The target, an HNH domain-containing protein from Lactobacillus: MTDDKNFYSHGEWTRVKNGRINYDKKTCQVCGRKYKETNKFNVDHIIMRKLLQEDQWYDKTNLWTLCTCCNGIKQSLEHIFNDNQLQTITKSQWIKLIRNNKNYCKAKCQH

The starting nanobody, numbered sequentially along its chain: QVQLQESGGGLVQPGGSLRLSCAASGLTSDIYMTSWYRQAPGKERELVATTQSFDDKLQYADSVKGRFTISRDNAKNTVSLQMNSLKPEDTAVYYCNLIAFSRSGGRSYWGQGTQVTVSS

A model of the two together, with the target as the first chain:
Amino acid sequence: MTDDKNFYSHGEWTRVKNGRINYDKKTCQVCGRKYKETNKFNVDHIIMRKLLQEDQWYDKTNLWTLCTCCNGIKQSLEHIFNDNQLQTITKSQWIKLIRNNKNYCKAKCQH
Amino acid sequence: QVQLQESGGGLVQPGGSLRLSCAASGLTSDIYMTSWYRQAPGKERELVATTQSFDDKLQYADSVKGRFTISRDNAKNTVSLQMNSLKPEDTAVYYCNLIAFSRSGGRSYWGQGTQVTVSS
């Protein structure tokens, strides 16, 4: 399995990431916040990359653009679930989960 | 202290039915996800059925689809698994799992398990 550091620093991922941010119109898909700068975003795998086979890593239906705050909340929430549960959580459910958990992370997310 | 108690397991002949129940006590948090898992001897624990609060989406393992039904009784704060048309391959310890959120964050809770044996 490719190490996360190698995957996310690879040139192919950088092109996919930047393209996805523009496709999502530089808008966080959870909170709707817009930024001019692409470094305000991460492109997230809705189902974590480590749970996917290599031919699924660039599947557009499993990618979305999140602001740094919402991305951080999702990463924290992922630790609560086991691998089987993580594969059942849809995009719409992640939106609700992240929004419902902003209150204990207020200092991390200025909206 | 949150505790989960499974019940309803036992010995049943092939083709029979059982209804498992999972009761949560001491829970003061909002339940997000309720799941049933099972583990046969020498095998890894596998997901059987899941229900989620936000959209009432139900998910089942392919091996139990059409035979098992997960349901939730909010008045009794219980989750059930109706198991019909049981096969010897369904023999396992069945575990209840809850994911619940409070102001301090989310937590995963597990029951101790209940044995289901399908045998002539």

The site was a largely helical stretch near the target's C-terminus, where hydrophobic Leu77, Ile80, Phe81 and Leu97 lay alongside polar Asn82, Asn84, Gln85, Thr88 and Gln93. The nanobody met it with all three CDR loops and two framework residues, Tyr37 and Leu47. All structures and binding effects here are a model's estimates, not measurements.

Round 1 tried p.Phe54Lys in the nanobody's CDR2, and predicted binding was essentially unchanged. The phenylalanine had rested against the target's Lys96 and Leu97, whereas lysine found no lasting partner, and the binder's Gln59 lost a hydrogen bond to the backbone of target Thr88. Those contacts seemed dispensable, but with nothing gained, the starting design remained the running best.

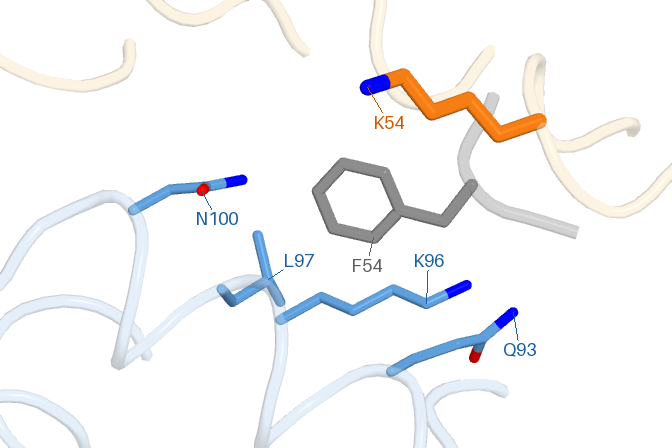
The p.Phe54Lys replacement near target Gln93, Lys96, Leu97 and Asn100, with the old side chain gray, the new one orange and target residues blue. Dashes in these pictures mark polar contacts in a single prediction; the text follows the consensus of the predictions, so the two can differ.

In round 2, p.Asn97Ser in CDR3 reduced predicted binding. The asparagine had hydrogen-bonded to the target's Gln85, and the variant could not be placed reliably. Serine is also polar, but may have been too short to keep that bond.

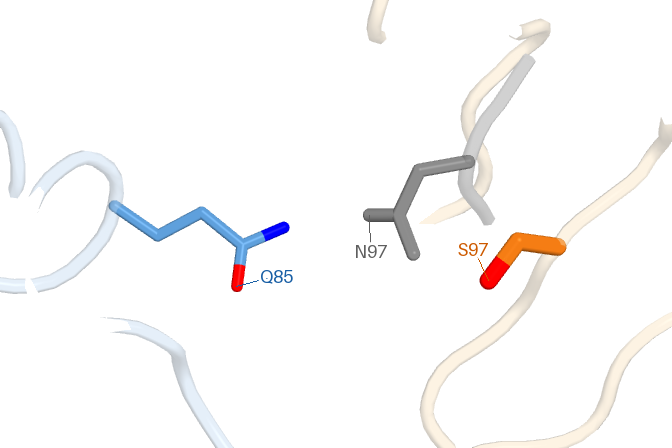
The p.Asn97Ser replacement beside target Gln85.

Round 3 brought p.Ser108Arg, also in CDR3, and predicted binding was reduced. The serine had only grazed the target's Ile80, so lost contacts hardly explained why the binding position became uncertain. A long, charged side chain may have been awkward beside that hydrophobic residue.

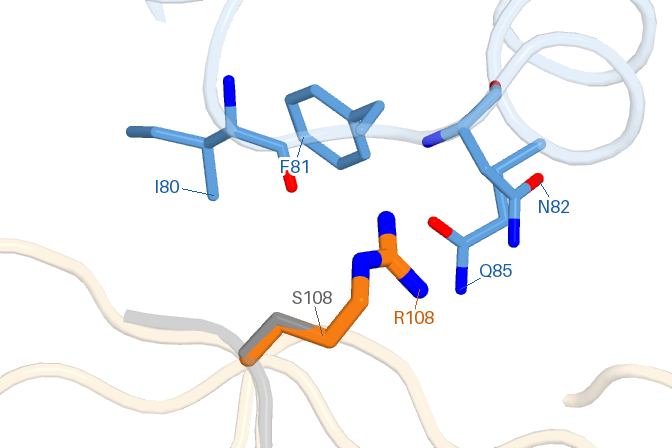
The p.Ser108Arg replacement, overlaid on the earlier pose, near target Ile80, Phe81, Asn82 and Gln85.

With p.Met33Tyr in CDR1, round 4 reduced predicted binding. Methionine had nestled against the target's Phe81 and Gln85, and no dependable arrangement emerged with tyrosine. A rigid ring perhaps could not follow a space that a flexible chain had filled.

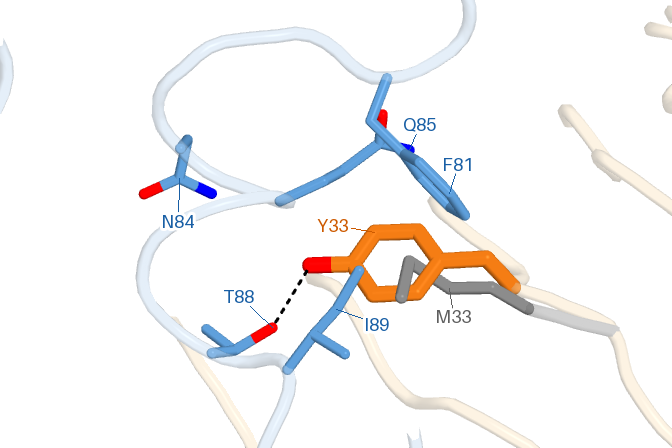
The p.Met33Tyr replacement near target Phe81, Asn84, Gln85, Thr88 and Ile89.

Round 5 combined p.Gln52Arg/p.Gly106Phe, and predicted binding was reduced. In CDR2, Gln52 had hydrogen-bonded to the target's Thr88 and Gln93, while CDR3's Gly106 had just brushed target Ile80. The model found no convincing fit for the variant. Either the new charge or the added bulk in the loop could have been responsible.

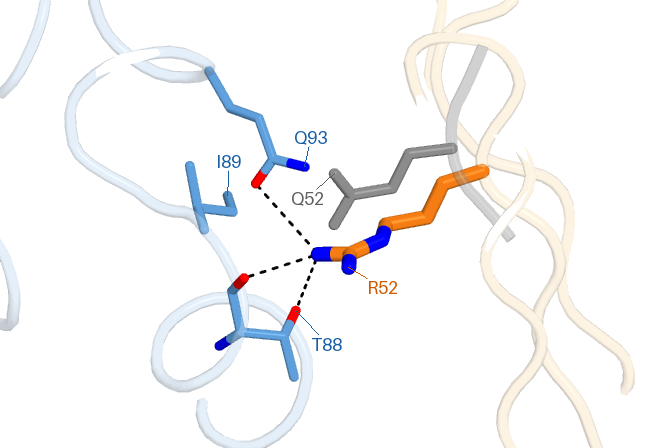
The p.Gln52Arg replacement near target Thr88, Ile89 and Gln93.

The pair in round 6, p.Arg103Tyr/p.Gly106Val, reduced predicted binding and left the complex poorly defined. The binder's Arg103 had held no steady contact and its Gly106 only a marginal one with target Ile80, so the contacts offered little explanation. A change in CDR3's shape was possible, but neither replacement could be singled out.

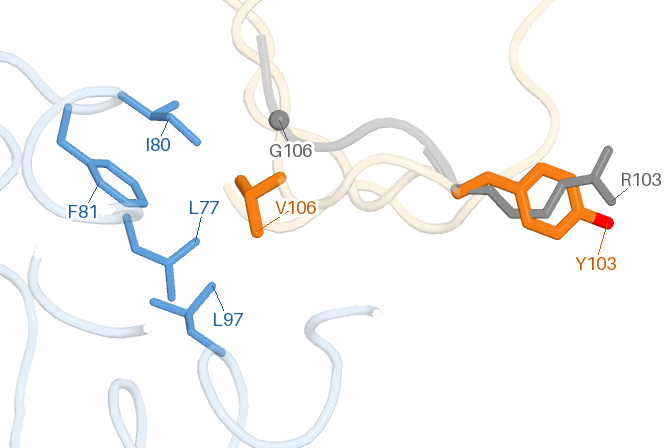
The p.Arg103Tyr/p.Gly106Val replacements near target Leu77, Ile80, Phe81 and Leu97.

Round 7 tested p.Met33Asn in CDR1, and predicted binding was reduced. Methionine's packing against the target's Phe81 and Gln85 gave way to an uncertain placement. With both a larger ring and a shorter amide faring poorly, this spot appeared to suit a flexible, nonpolar chain of intermediate size.

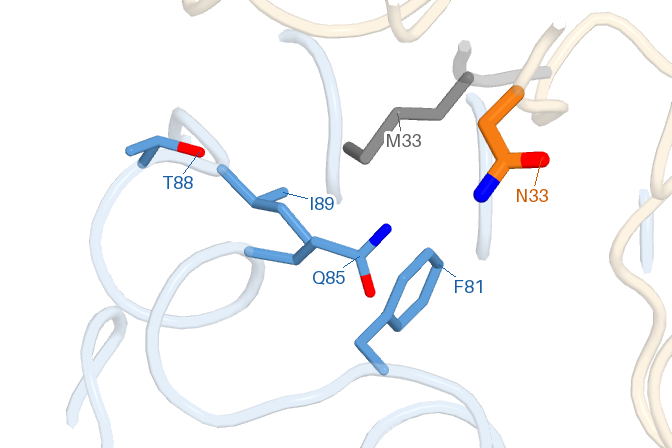
The p.Met33Asn replacement near target Phe81, Gln85, Thr88 and Ile89.

In round 8, p.Ile99Leu in CDR3 reduced predicted binding. Isoleucine had fitted against the target's Ile80, Phe81 and Gln85, but leucine yielded no trustworthy complex. The two have the same size and similar hydrophobicity, which suggested that the position of the branch mattered.

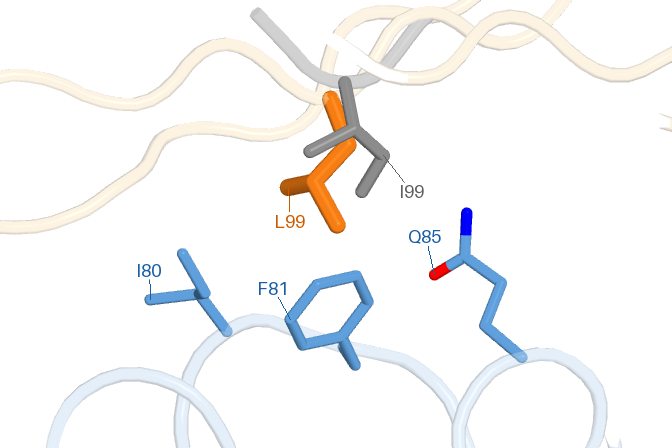
The p.Ile99Leu replacement beside target Ile80, Phe81 and Gln85.

Round 9 introduced p.Phe101Asp in CDR3, and predicted binding was reduced. The ring had covered the target's Leu77, Ile80, Leu97 and Asn101, and without it the nanobody had no clear placement. Aspartate probably both removed packing and put a charge against a mostly hydrophobic patch.

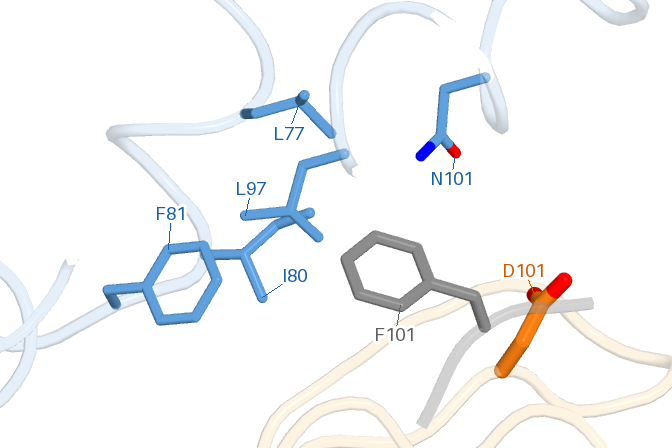
The p.Phe101Asp replacement, overlaid on the earlier pose, near target Leu77, Ile80, Phe81, Leu97 and Asn101.

For p.Tyr32Trp in CDR1, tried in round 10, predicted binding was reduced. Tyrosine had leaned on the target's Phe81 and Leu97, while the tryptophan variant could not be docked with confidence. Its larger ring system may not have fitted. The starting design was still the running best.

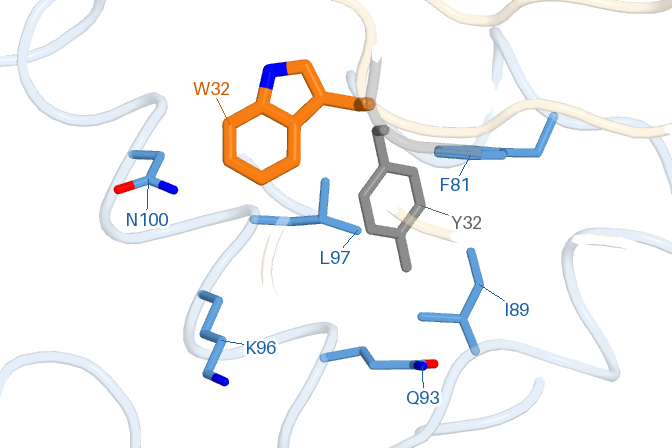
The p.Tyr32Trp replacement near target Phe81, Ile89, Gln93, Lys96, Leu97 and Asn100.

Round 11 made p.Ser35Thr in CDR1, and predicted binding was greatly improved. Serine had scarcely reached the target's Gln85, but threonine formed a hydrogen bond to it. The binder's Tyr37 also gained a hydrogen bond and packing with target Asn84. Threonine keeps serine's hydroxyl and adds a methyl group, which plausibly held the hydroxyl in a useful orientation. This design became the running best.

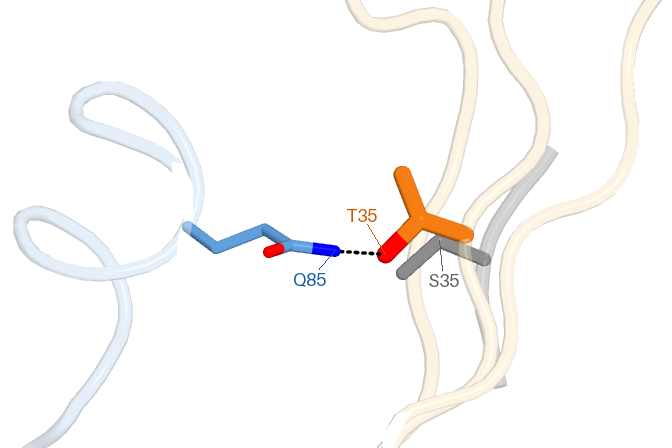
The p.Ser35Thr replacement beside target Gln85.

In round 12, p.Gln52Trp in CDR2 improved predicted binding and was carried forward. Glutamine had hydrogen-bonded to the target's Thr88 and Gln93, whereas tryptophan packed against Phe81, Ile89, Gln93 and Leu97. The binder's Tyr32 traded target Phe81 for Asn100, and its Leu47 picked up target Gln85. Covering hydrophobic surface was apparently worth more here than glutamine's polar bonds.

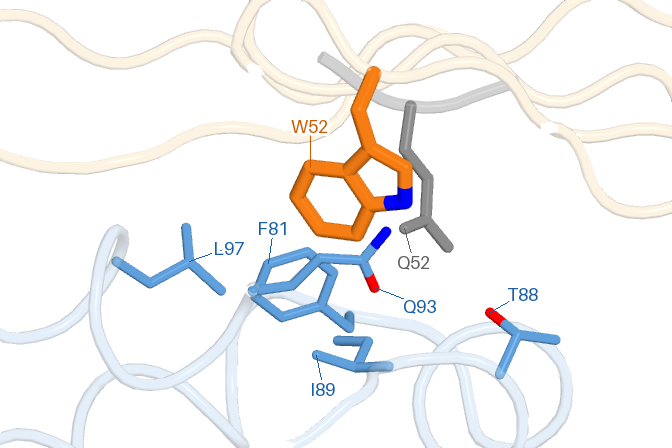
The p.Gln52Trp replacement among target Phe81, Thr88, Ile89, Gln93 and Leu97.

Round 13 paired p.Lys57Ile/p.Leu58Lys in CDR2, and predicted binding was improved. Neither original residue had kept hold of the target. The new Ile57 packed against the target's Thr90, whose methyl group suits a nonpolar neighbor, while Lys58 remained without a stable partner. The added contact was a plausible reason for the gain, though the replacements were never tested separately. Both joined the running best.

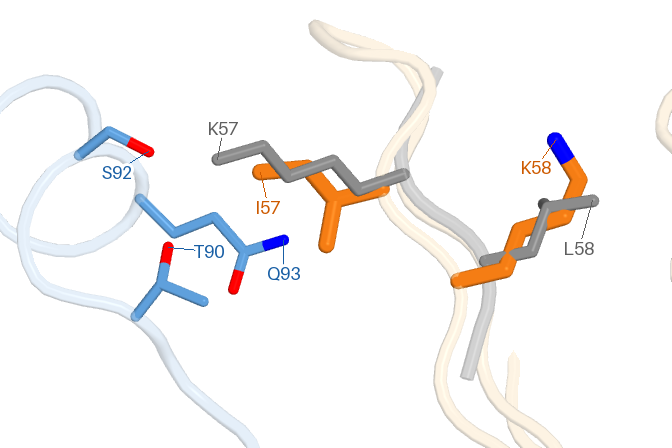
The p.Lys57Ile/p.Leu58Lys replacements near target Thr90, Ser92 and Gln93.

With p.Gly105Thr/p.Gly106Val in CDR3, round 14 left predicted binding about the same. Gly105 had skimmed the target's Tyr104, and Gly106 had hydrogen-bonded to it through its backbone. Now Thr105 bonded to that tyrosine and Val106 packed against target Leu77 and Ile80, but the binder's Phe101 lost its contacts with Leu77, Ile80 and Leu97. Gains and losses seemed to cancel, and the pair was not kept. Valine at 106 was evidently tolerable in this setting, so round 6 implied no general need for glycine.

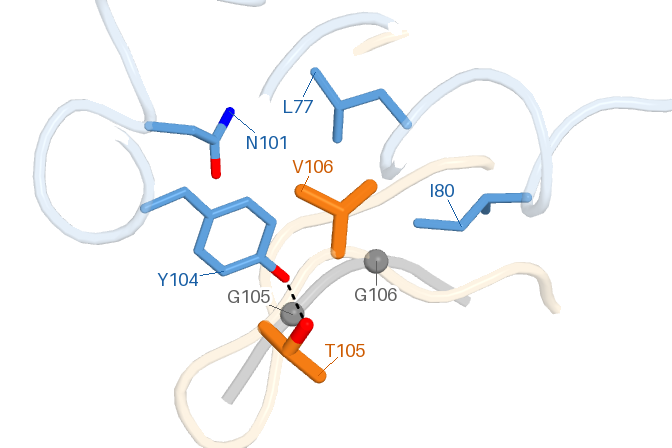
The p.Gly105Thr/p.Gly106Val replacements near target Leu77, Ile80, Asn101 and Tyr104.

Round 15 tried p.Trp52Phe in CDR2, which improved predicted binding and became the running best. Phenylalanine kept the packing against the target's Ile89, Gln93 and Leu97, but gave up tryptophan's contact with Phe81 and a hydrogen bond it had by then made to Gln93. The binder's Ile31 gained target Lys96 and Asn100, and its Thr50 gained Thr88. Meanwhile, its Tyr32 lost Leu97 and its Phe101 lost Leu77 and Ile80. The smaller ring may have let neighboring residues settle more comfortably while still covering the hydrophobic patch.

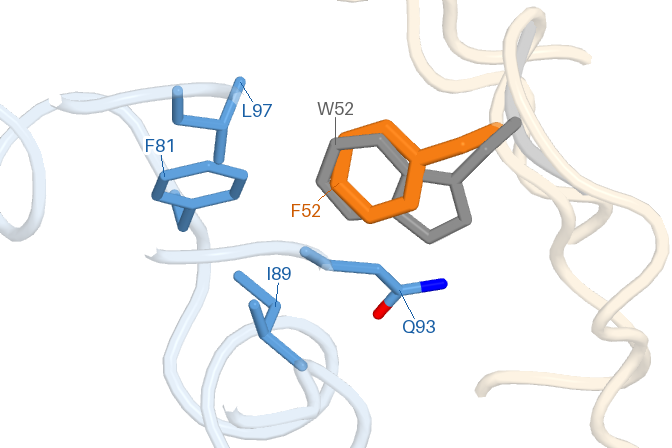
The p.Trp52Phe replacement among target Phe81, Ile89, Gln93 and Leu97.

In round 16, p.Ile31Pro in CDR1 made no real difference to predicted binding. Isoleucine had touched the target's Lys96 and Asn100, and proline kept only Asn100. A backbone hydrogen bond to Asn100 passed from the binder's Ser102 to its Phe101, while its Gln59 lost the bond to target Thr88 and its Ser104 left target Lys102. The interface seemed to absorb this reshuffling, and the replacement was not kept.

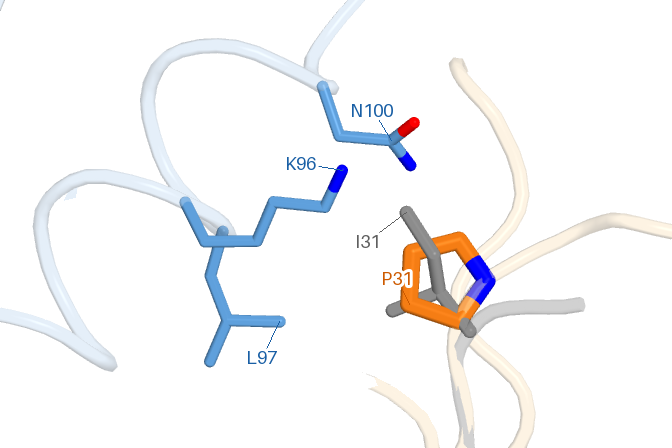
The p.Ile31Pro replacement near target Lys96, Leu97 and Asn100.

The overall best was the design from round 15, carrying p.Ser35Thr/p.Gln52Phe/p.Lys57Ile/p.Leu58Lys relative to the start. Its interface was modelled with confidence, and its predicted binding was greatly improved over the starting nanobody's.

The final sequence: QVQLQESGGGLVQPGGSLRLSCAASGLTSDIYMTTWYRQAPGKERELVATTFSFDDIKQYADSVKGRFTISRDNAKNTVSLQMNSLKPEDTAVYYCNLIAFSRSGGRSYWGQGTQVTVSS

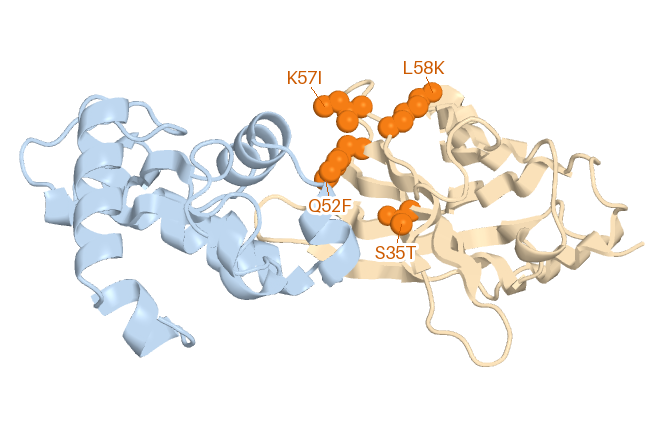
The whole final complex, with the target pale blue, the binder pale orange and the side chains that differ from the start as orange spheres.

Against this target, the predictions favored precise hydrogen bonding around its Gln85, supplied by the binder's Thr35 and Asn97, with Tyr37 bonding to nearby target Asn82 and Asn84. Beside that polar cluster, they favored closely fitted nonpolar side chains: flexible Met33 and branched Ile99 against the target's Phe81, and Phe101 over its Phe81 and Leu97. Binder position 52 did best with an aromatic ring against target Ile89, Gln93 and Leu97, with phenylalanine ahead of tryptophan. Isoleucine at 57, facing target Thr90, was favored together with lysine at 58. Binder positions 31, 54, 105 and 106 had some latitude.

The predictions argued against shortening the binder's Asn97, enlarging Tyr32, reshaping Met33 or Ile99, and placing aspartate at 101 or arginine at 108, next to the target's hydrophobic patch.